# Fitting a minibinder to the strands of a minor tail protein

An exposed stretch of β-strand poses a double chemical problem: its backbone needs hydrogen-bond partners, while its nonpolar side chains favor shelter from water. This site on the target, a minor tail protein, combined such strands with loops and offered aromatic, aliphatic and polar groups to an 89-residue minibinder. All structures and outcomes here came from prediction, and none was measured.

Target sequence: MNFNSYTVTVDFEGLELPLPNNYRYITRDSNGFIQGWRNKPTDTEFGMSGGEELPITFGHQSSNEELKTVIRKYRRRGNTGLIAITGAVE

Starting binder: MYLHFLGPDFQANAFKDIKTKGWKIAVIIKNKNKKLLLKFFKSKNITPIIYKMGKKTYVLLLIEAEDYSEKLFYEVIDFYEENILRPQQ

Modelled complex:
Amino acid sequence: MNFNSYTVTVDFEGLELPLPNNYRYITRDSNGFIQGWRNKPTDTEFGMSGGEELPITFGHQSSNEELKTVIRKYRRRGNTGLIAITGAVE
Amino acid sequence: MYLHFLGPDFQANAFKDIKTKGWKIAVIIKNKNKKLLLKFFKSKNITPIIYKMGKKTYVLLLIEAEDYSEKLFYEVIDFYEENILRPQQ
Repeated sequence: MNFNSYTVTVDFEGLELPLPNNYRYITRDSNGFIQGWRNKPTDTEFGMSGGEELPITFGHQSSNEELKTVIRKYRRRGNTGLIAITGAVE
Repeated sequence: MYLHFLGPDFQANAFKDIKTKGWKIAVIIKNKNKKLLLKFFKSKNITPIIYKMGKKTYVLLLIEAEDYSEKLFYEVIDFYEENILRPQQ
């Protein structure tokens, strides 16, 4: 089902990413993948999980070391589009 | 960036690496279909890097920039559709 699909450019760690209007989360996992999700994903020992939800993959930051996981939430506010709010600590 | 979903269990992205700017492909599939997709890539002399996802329900197959082509991106999508999603179409 696709209806009012459009993207809003948001900031994630200095990157400008095209987040679709029904997506609310951007993550960087321990493998360096930068992904967008509709629902809050879970950080597991086997990678980021959205259950049966598949993410959009925006990019990859390769590393020989395991990176720290980041989960950032984006909230839509009125007609101004998505704006960032404080991430995974909620 | 290119993005394609096929049914509930397939997603393909083509994107630029953050540092090198080379184009890459990430294909997310259920683990049970991993071997068939790896056979497809092997037929093209490509060995993807494999990452676990979703408590091992899914895998992400990463195709590095040296193996990237726009043609390949669409070929793996067609392969999945013809051999996994709708094998008699």

Each mutant was built on and compared with the current lead, initially the starting binder. All mutations were in the binder, and target residues are labelled as such.

## Asp17Glu/Leu60Ala

Asp17, on the binder's second strand, grazed target His60 and Ser62, while Leu60, on the fifth, rested against target Phe33. The mutant ranked far worse. No reliable bound arrangement emerged, though alanine may have been too short to cover the aromatic ring.

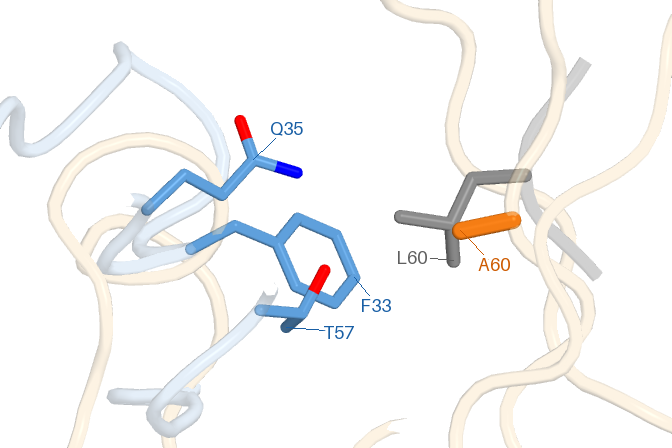
Leu60Ala overlaid on the earlier pose, with the old side chain gray, the new one orange, and target Phe33, Gln35 and Thr57 blue. Each close-up shows one of several predicted models, with close polar atoms joined by dashes; the text goes by what most predictions agree on, which may be fewer bonds.

## Asp9Leu/Phe15Asp

Loop residue Asp9 brushed target Leu54, and second-strand Phe15 lay across target Thr57, Phe58, Gly59 and His60. The predicted loss was large, and the binder could not be placed with confidence. A small carboxylate would plausibly substitute poorly for a broad nonpolar ring.

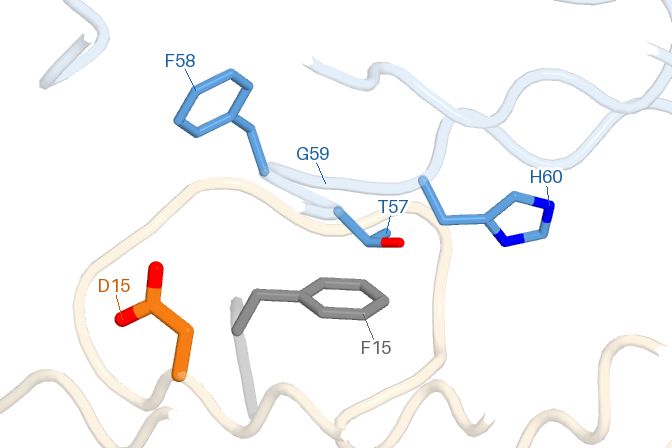
Phe15Asp overlaid on the earlier pose beside target Thr57 through His60.

## Phe15Trp/Asp17Ile

Phe15 covered target Thr57 through His60, with Asp17 at the edge of that patch. This mutant was expected to be a much weaker binder. Its position was uncertain, leaving tryptophan's bulk and the lost charge as possible causes.

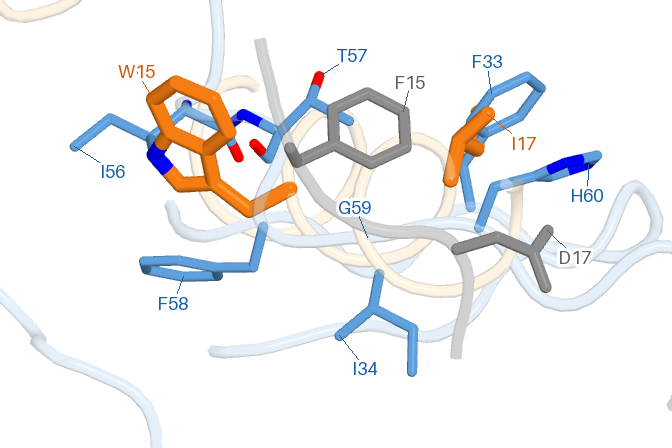
Phe15Trp/Asp17Ile overlaid on the earlier pose near target Phe33, Ile34 and Ile56 through His60.

## Ile28Val/Leu62Ile

Third-strand Ile28 contacted target Leu54 and Pro55, and fifth-strand Leu62 met target Phe33. The modelled interface deteriorated sharply. Both replacements kept their partners, and although binder Phe15 lost target Thr57, other contacts formed. These shifts did not explain so large a loss.

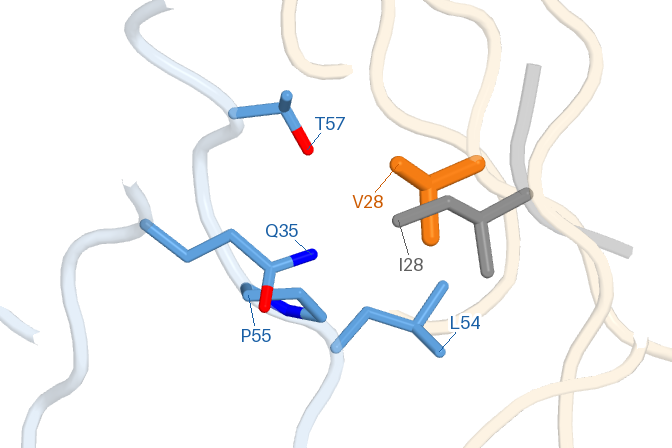
Ile28Val with target Gln35, Leu54, Pro55 and Thr57.

## Asn13Thr/Tyr51Ala

Second-strand Asn13 lay against target Thr57 and hydrogen-bonded to its backbone, while fourth-strand Tyr51 covered target Asn31 and Phe33. The pair was predicted to diminish binding greatly. Thr13 kept only the hydrogen bond, and Ala51 reached only target Phe33. Reduced packing probably outweighed new hydrogen bonds elsewhere.

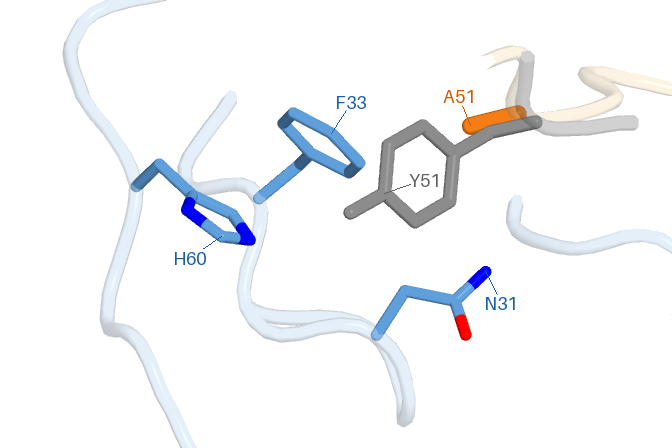
Tyr51Ala with target Asn31, Phe33 and His60.

## Phe15Pro/Leu60Tyr

Phe15 spanned target Thr57 through His60, and Leu60 touched target Phe33. A large predicted loss followed, with no dependable placement. Proline lacks a backbone amide hydrogen and may have disrupted its strand, while tyrosine may have crowded the interface.

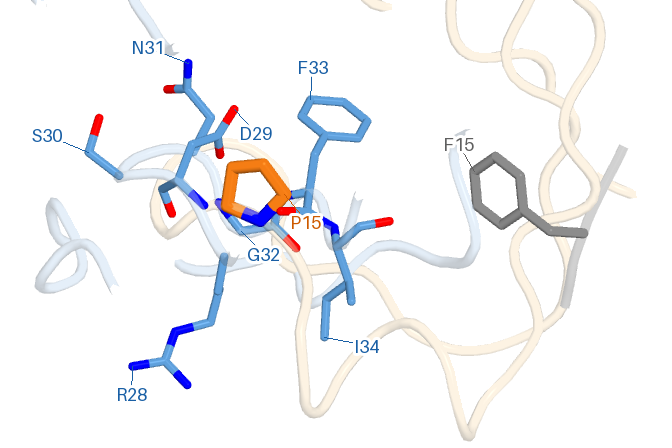
Phe15Pro overlaid on the earlier pose, with target Arg28 through Ile34.

## Asp17Asn/Gly54Phe

Asp17 skimmed target His60 and Ser62, as loop residue Gly54 did target Phe46, Met48 and Ser49. This mutant ranked far worse and gave no trustworthy complex to inspect. The loop may have needed a backbone shape that glycine adopts easily.

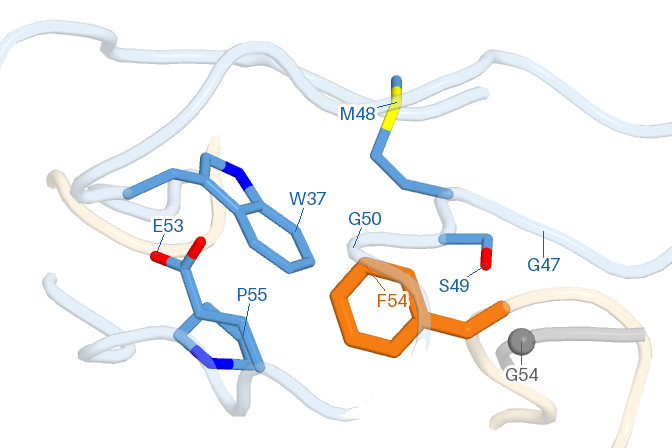
Gly54Phe overlaid on the earlier pose near target Trp37, Met48 and Ser49.

## Asn13Gln/Leu62His

Asn13 bonded to the backbone of target Thr57, and Leu62 leaned on target Phe33. Much weaker binding was predicted. Gln13 added contact with target Ile56 and a further bond to target Thr57, and His62 also reached target His60. However, binder Met1, Leu3 and Ile28 lost nonpolar contacts, which perhaps mattered more.

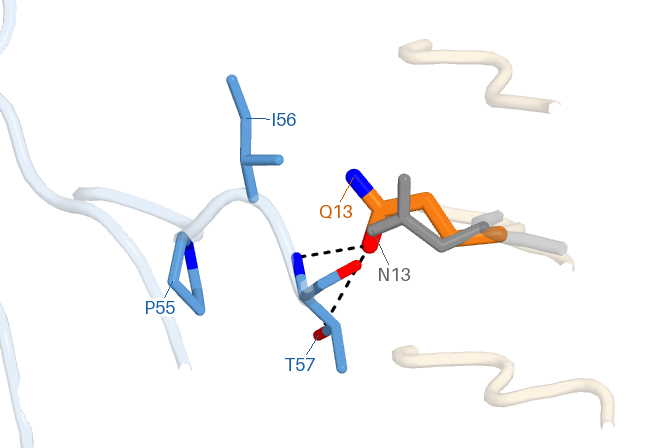
Asn13Gln with target Pro55, Ile56 and Thr57.

## Ile18Val/Ile29Thr

Loop residue Ile18 touched target Leu15, Ile34, His60 and Gln61, sharing a backbone hydrogen bond with the histidine. Third-strand Ile29 had no lasting target contact. The modelled interface improved, and this mutant became the current lead.

Val18 kept the backbone bond but released target Leu15 and Ile34. Binder Tyr2 settled against target Pro18, Ile56 and Phe58 as binder Met1 and Leu3 withdrew. That rearrangement may have helped, but neither mutation was tested alone.

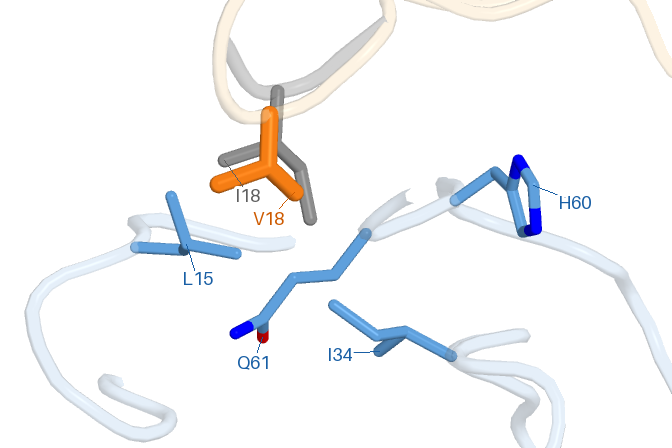
Ile18Val with target Leu15, Ile34, His60 and Gln61.

## Lys55Asn/Leu60Lys

Loop residue Lys55 rested on target Thr44, and Leu60 on target Phe33. The pair was predicted to boost binding and was carried into the current lead.

Asn55 made only glancing contacts. Lys60 stayed against target Phe33 and formed a salt bridge with target Asp29, while binder Tyr2 and Gln11 replaced Asn13 in bonding to the backbone of target Thr57. Lysine plausibly suited this spot because its hydrocarbon stem could cover the ring while its charged tip met the acid, though its own contribution was not isolated.

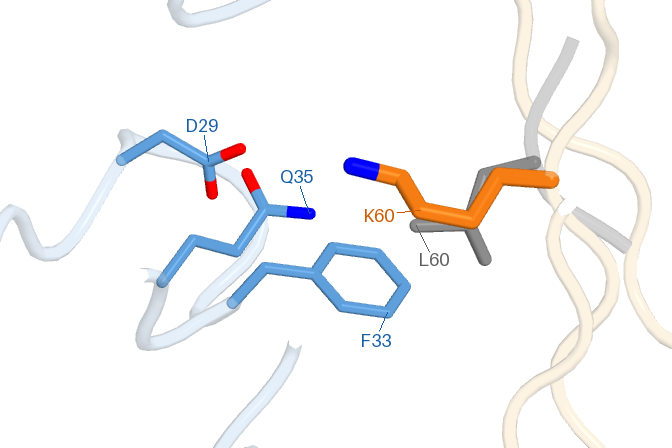
Leu60Lys with target Asp29, Phe33 and Gln35.

## His4Trp/Asn55Trp

First-strand His4 grazed target Ile56, and Asn55 skirted target Ser49, Gly51, Glu52 and Leu54. The mutant ranked far worse than the current lead. Trp4 met target Pro18, Pro20, Ile56 and Phe58, and Trp55 met target Thr44 and Phe46. Binder Tyr2 lost its hold on target Thr57, suggesting that the added bulk disturbed a better fit.

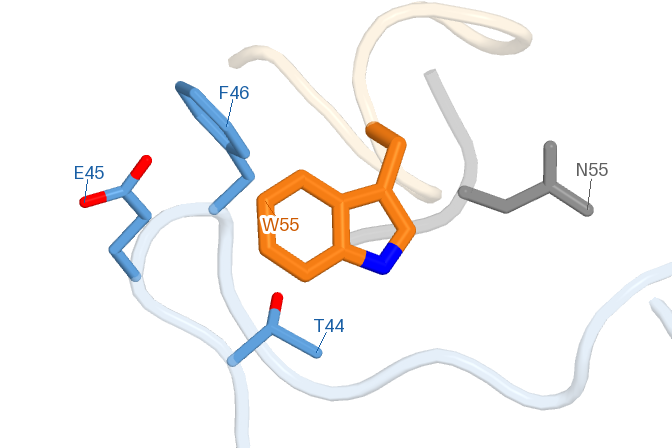
Asn55Trp with target Thr44, Glu45 and Phe46, the old binder overlaid on the new pose.

## Leu6Gln/Asp17Glu

First-strand Leu6 had no consistent target partner, whereas Asp17 now contacted target Gln61 and hydrogen-bonded to target Ser62. The result was a predicted loss. Gln6 brushed target Leu54, and Glu17 kept the serine bonds but left target Gln61. Binder Tyr2 and Gln11 lost their bonds to the backbone of target Thr57, a possible cause.

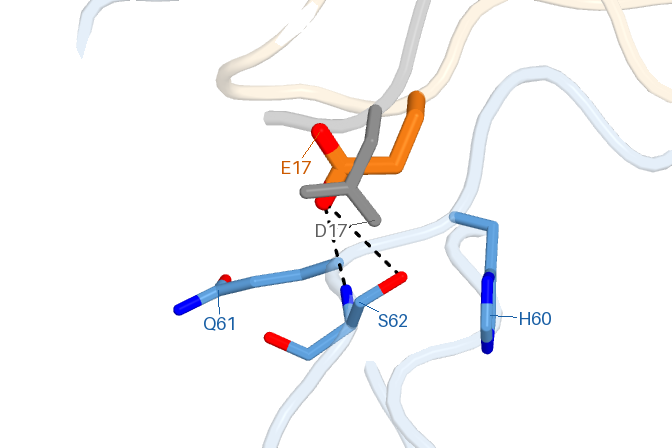
Asp17Glu with target His60, Gln61 and Ser62.

## Tyr2Gln/Tyr51Phe

Tyr2, near the amino terminus, contacted target Pro18, Thr57 and Phe58, while Tyr51 met target Asn31 and Phe33. The modelled interface deteriorated greatly. Phe51 retained both partners, but Gln2 held only target Phe58, bonding to its backbone. Losing the Tyr2 ring offered a likely explanation, although the Tyr51 hydroxyl could also have mattered.

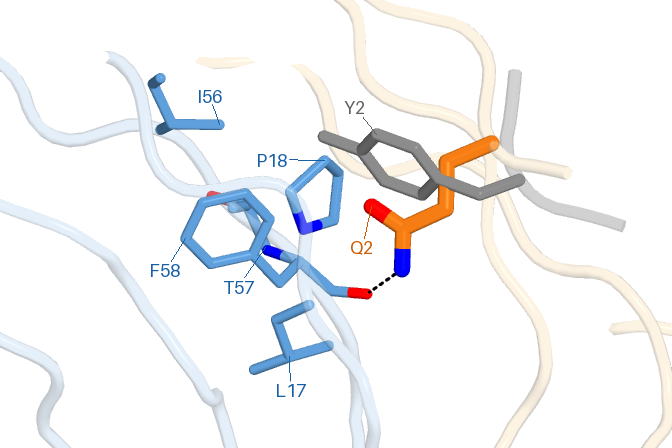
Tyr2Gln with target Pro18, Ile56, Thr57 and Phe58.

## Leu6Gln/Asp9Gly

Neither Leu6 nor Asp9 consistently touched the target. Predicted binding was essentially unchanged, and the current lead stayed. Both replacements remained off the interface. This tolerance hinted that Asp17Glu drove the loss in Leu6Gln/Asp17Glu.

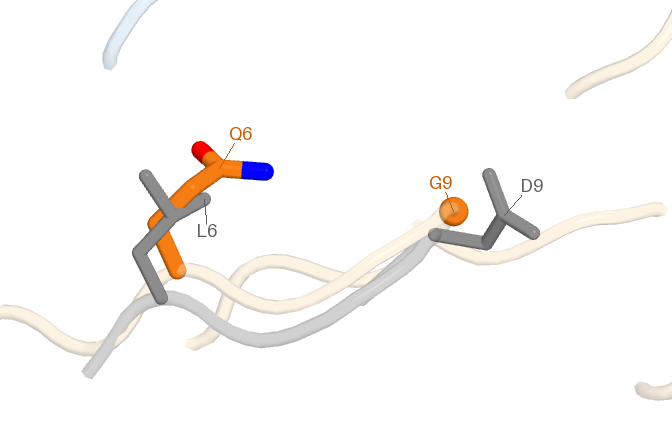
Leu6Gln/Asp9Gly, with no target residue near enough to draw.

## Asp17Ser/Ile28Val

Asp17 engaged target Gln61 and Ser62, and Ile28 sat against target Pro55. A far weaker binder was predicted. Ser17 lost the hydrogen bonds and merely brushed target Leu15, while Val28 made only faint contacts. Both side chains may have been too short for a snug fit.

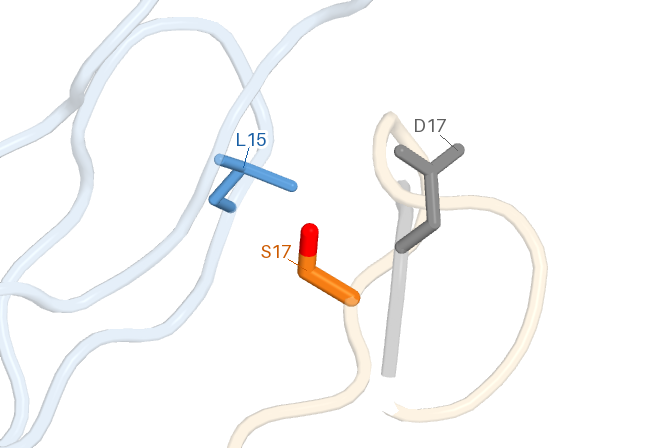
Asp17Ser with target Leu15, the old binder overlaid on the new pose.

## Gln11Tyr/Lys19Asn

Second-strand Gln11 hydrogen-bonded to the backbone of target Pro55 and Thr57, and loop residue Lys19 grazed target Ser62. The mutant ranked worse. Tyr11 exchanged those bonds for packing against target Leu54 and Pro55. Asn19 bonded to the backbone of target Ser62, but binder Asp17 and Lys24 lost contacts there. The new interactions apparently did not repay those surrendered.

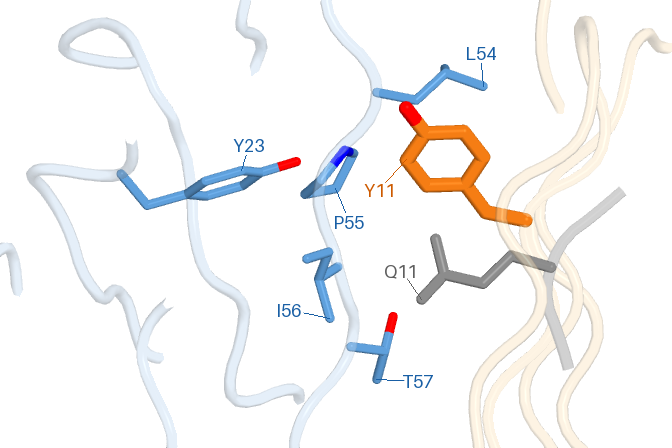
Gln11Tyr with target Tyr23 and Leu54 through Thr57.

## The resulting design and the target's preferences

The best design, Ile18Val/Ile29Thr/Lys55Asn/Leu60Lys, ranked far better than the start and had a confidently predicted interface.

Final binder: MYLHFLGPDFQANAFKDVKTKGWKIAVITKNKNKKLLLKFFKSKNITPIIYKMGNKTYVKLLIEAEDYSEKLFYEVIDFYEENILRPQQ

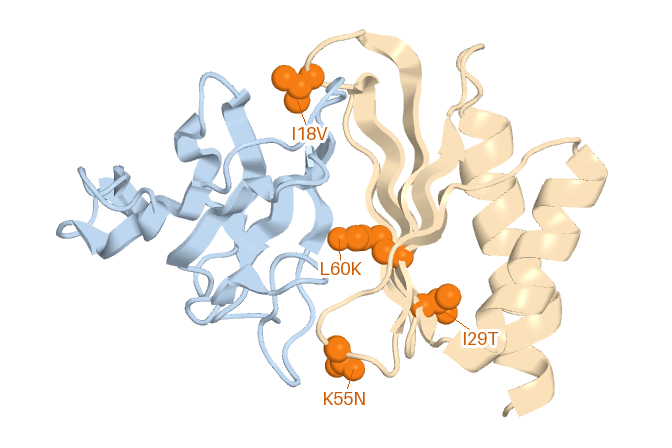
The whole final complex, with the target pale blue, the binder pale orange and side chains that differ from the start as orange spheres.

Because mutations came in pairs, preferences at single positions remained inferences. The predictions favored aromatic rings, Tyr2 and Phe15, along target Thr57 through His60. They favored hydrogen-bonding groups nearby: the Gln11 amide facing the target backbone, Asp17 at target Ser62, and the backbone of a compact Val18 at target His60. Around target Phe33 they favored packing from Tyr51 and Leu62, with a long, positive Lys60 also reaching target Asp29. Nonpolar Ile28 covered target Pro55.

The predictions argued against replacing Phe15 or Asp17, shortening Ile28, removing the Tyr2 ring, or adding large aromatics at binder positions 4, 54 and 55. Extra contacts often failed to compensate for disturbing the existing fit.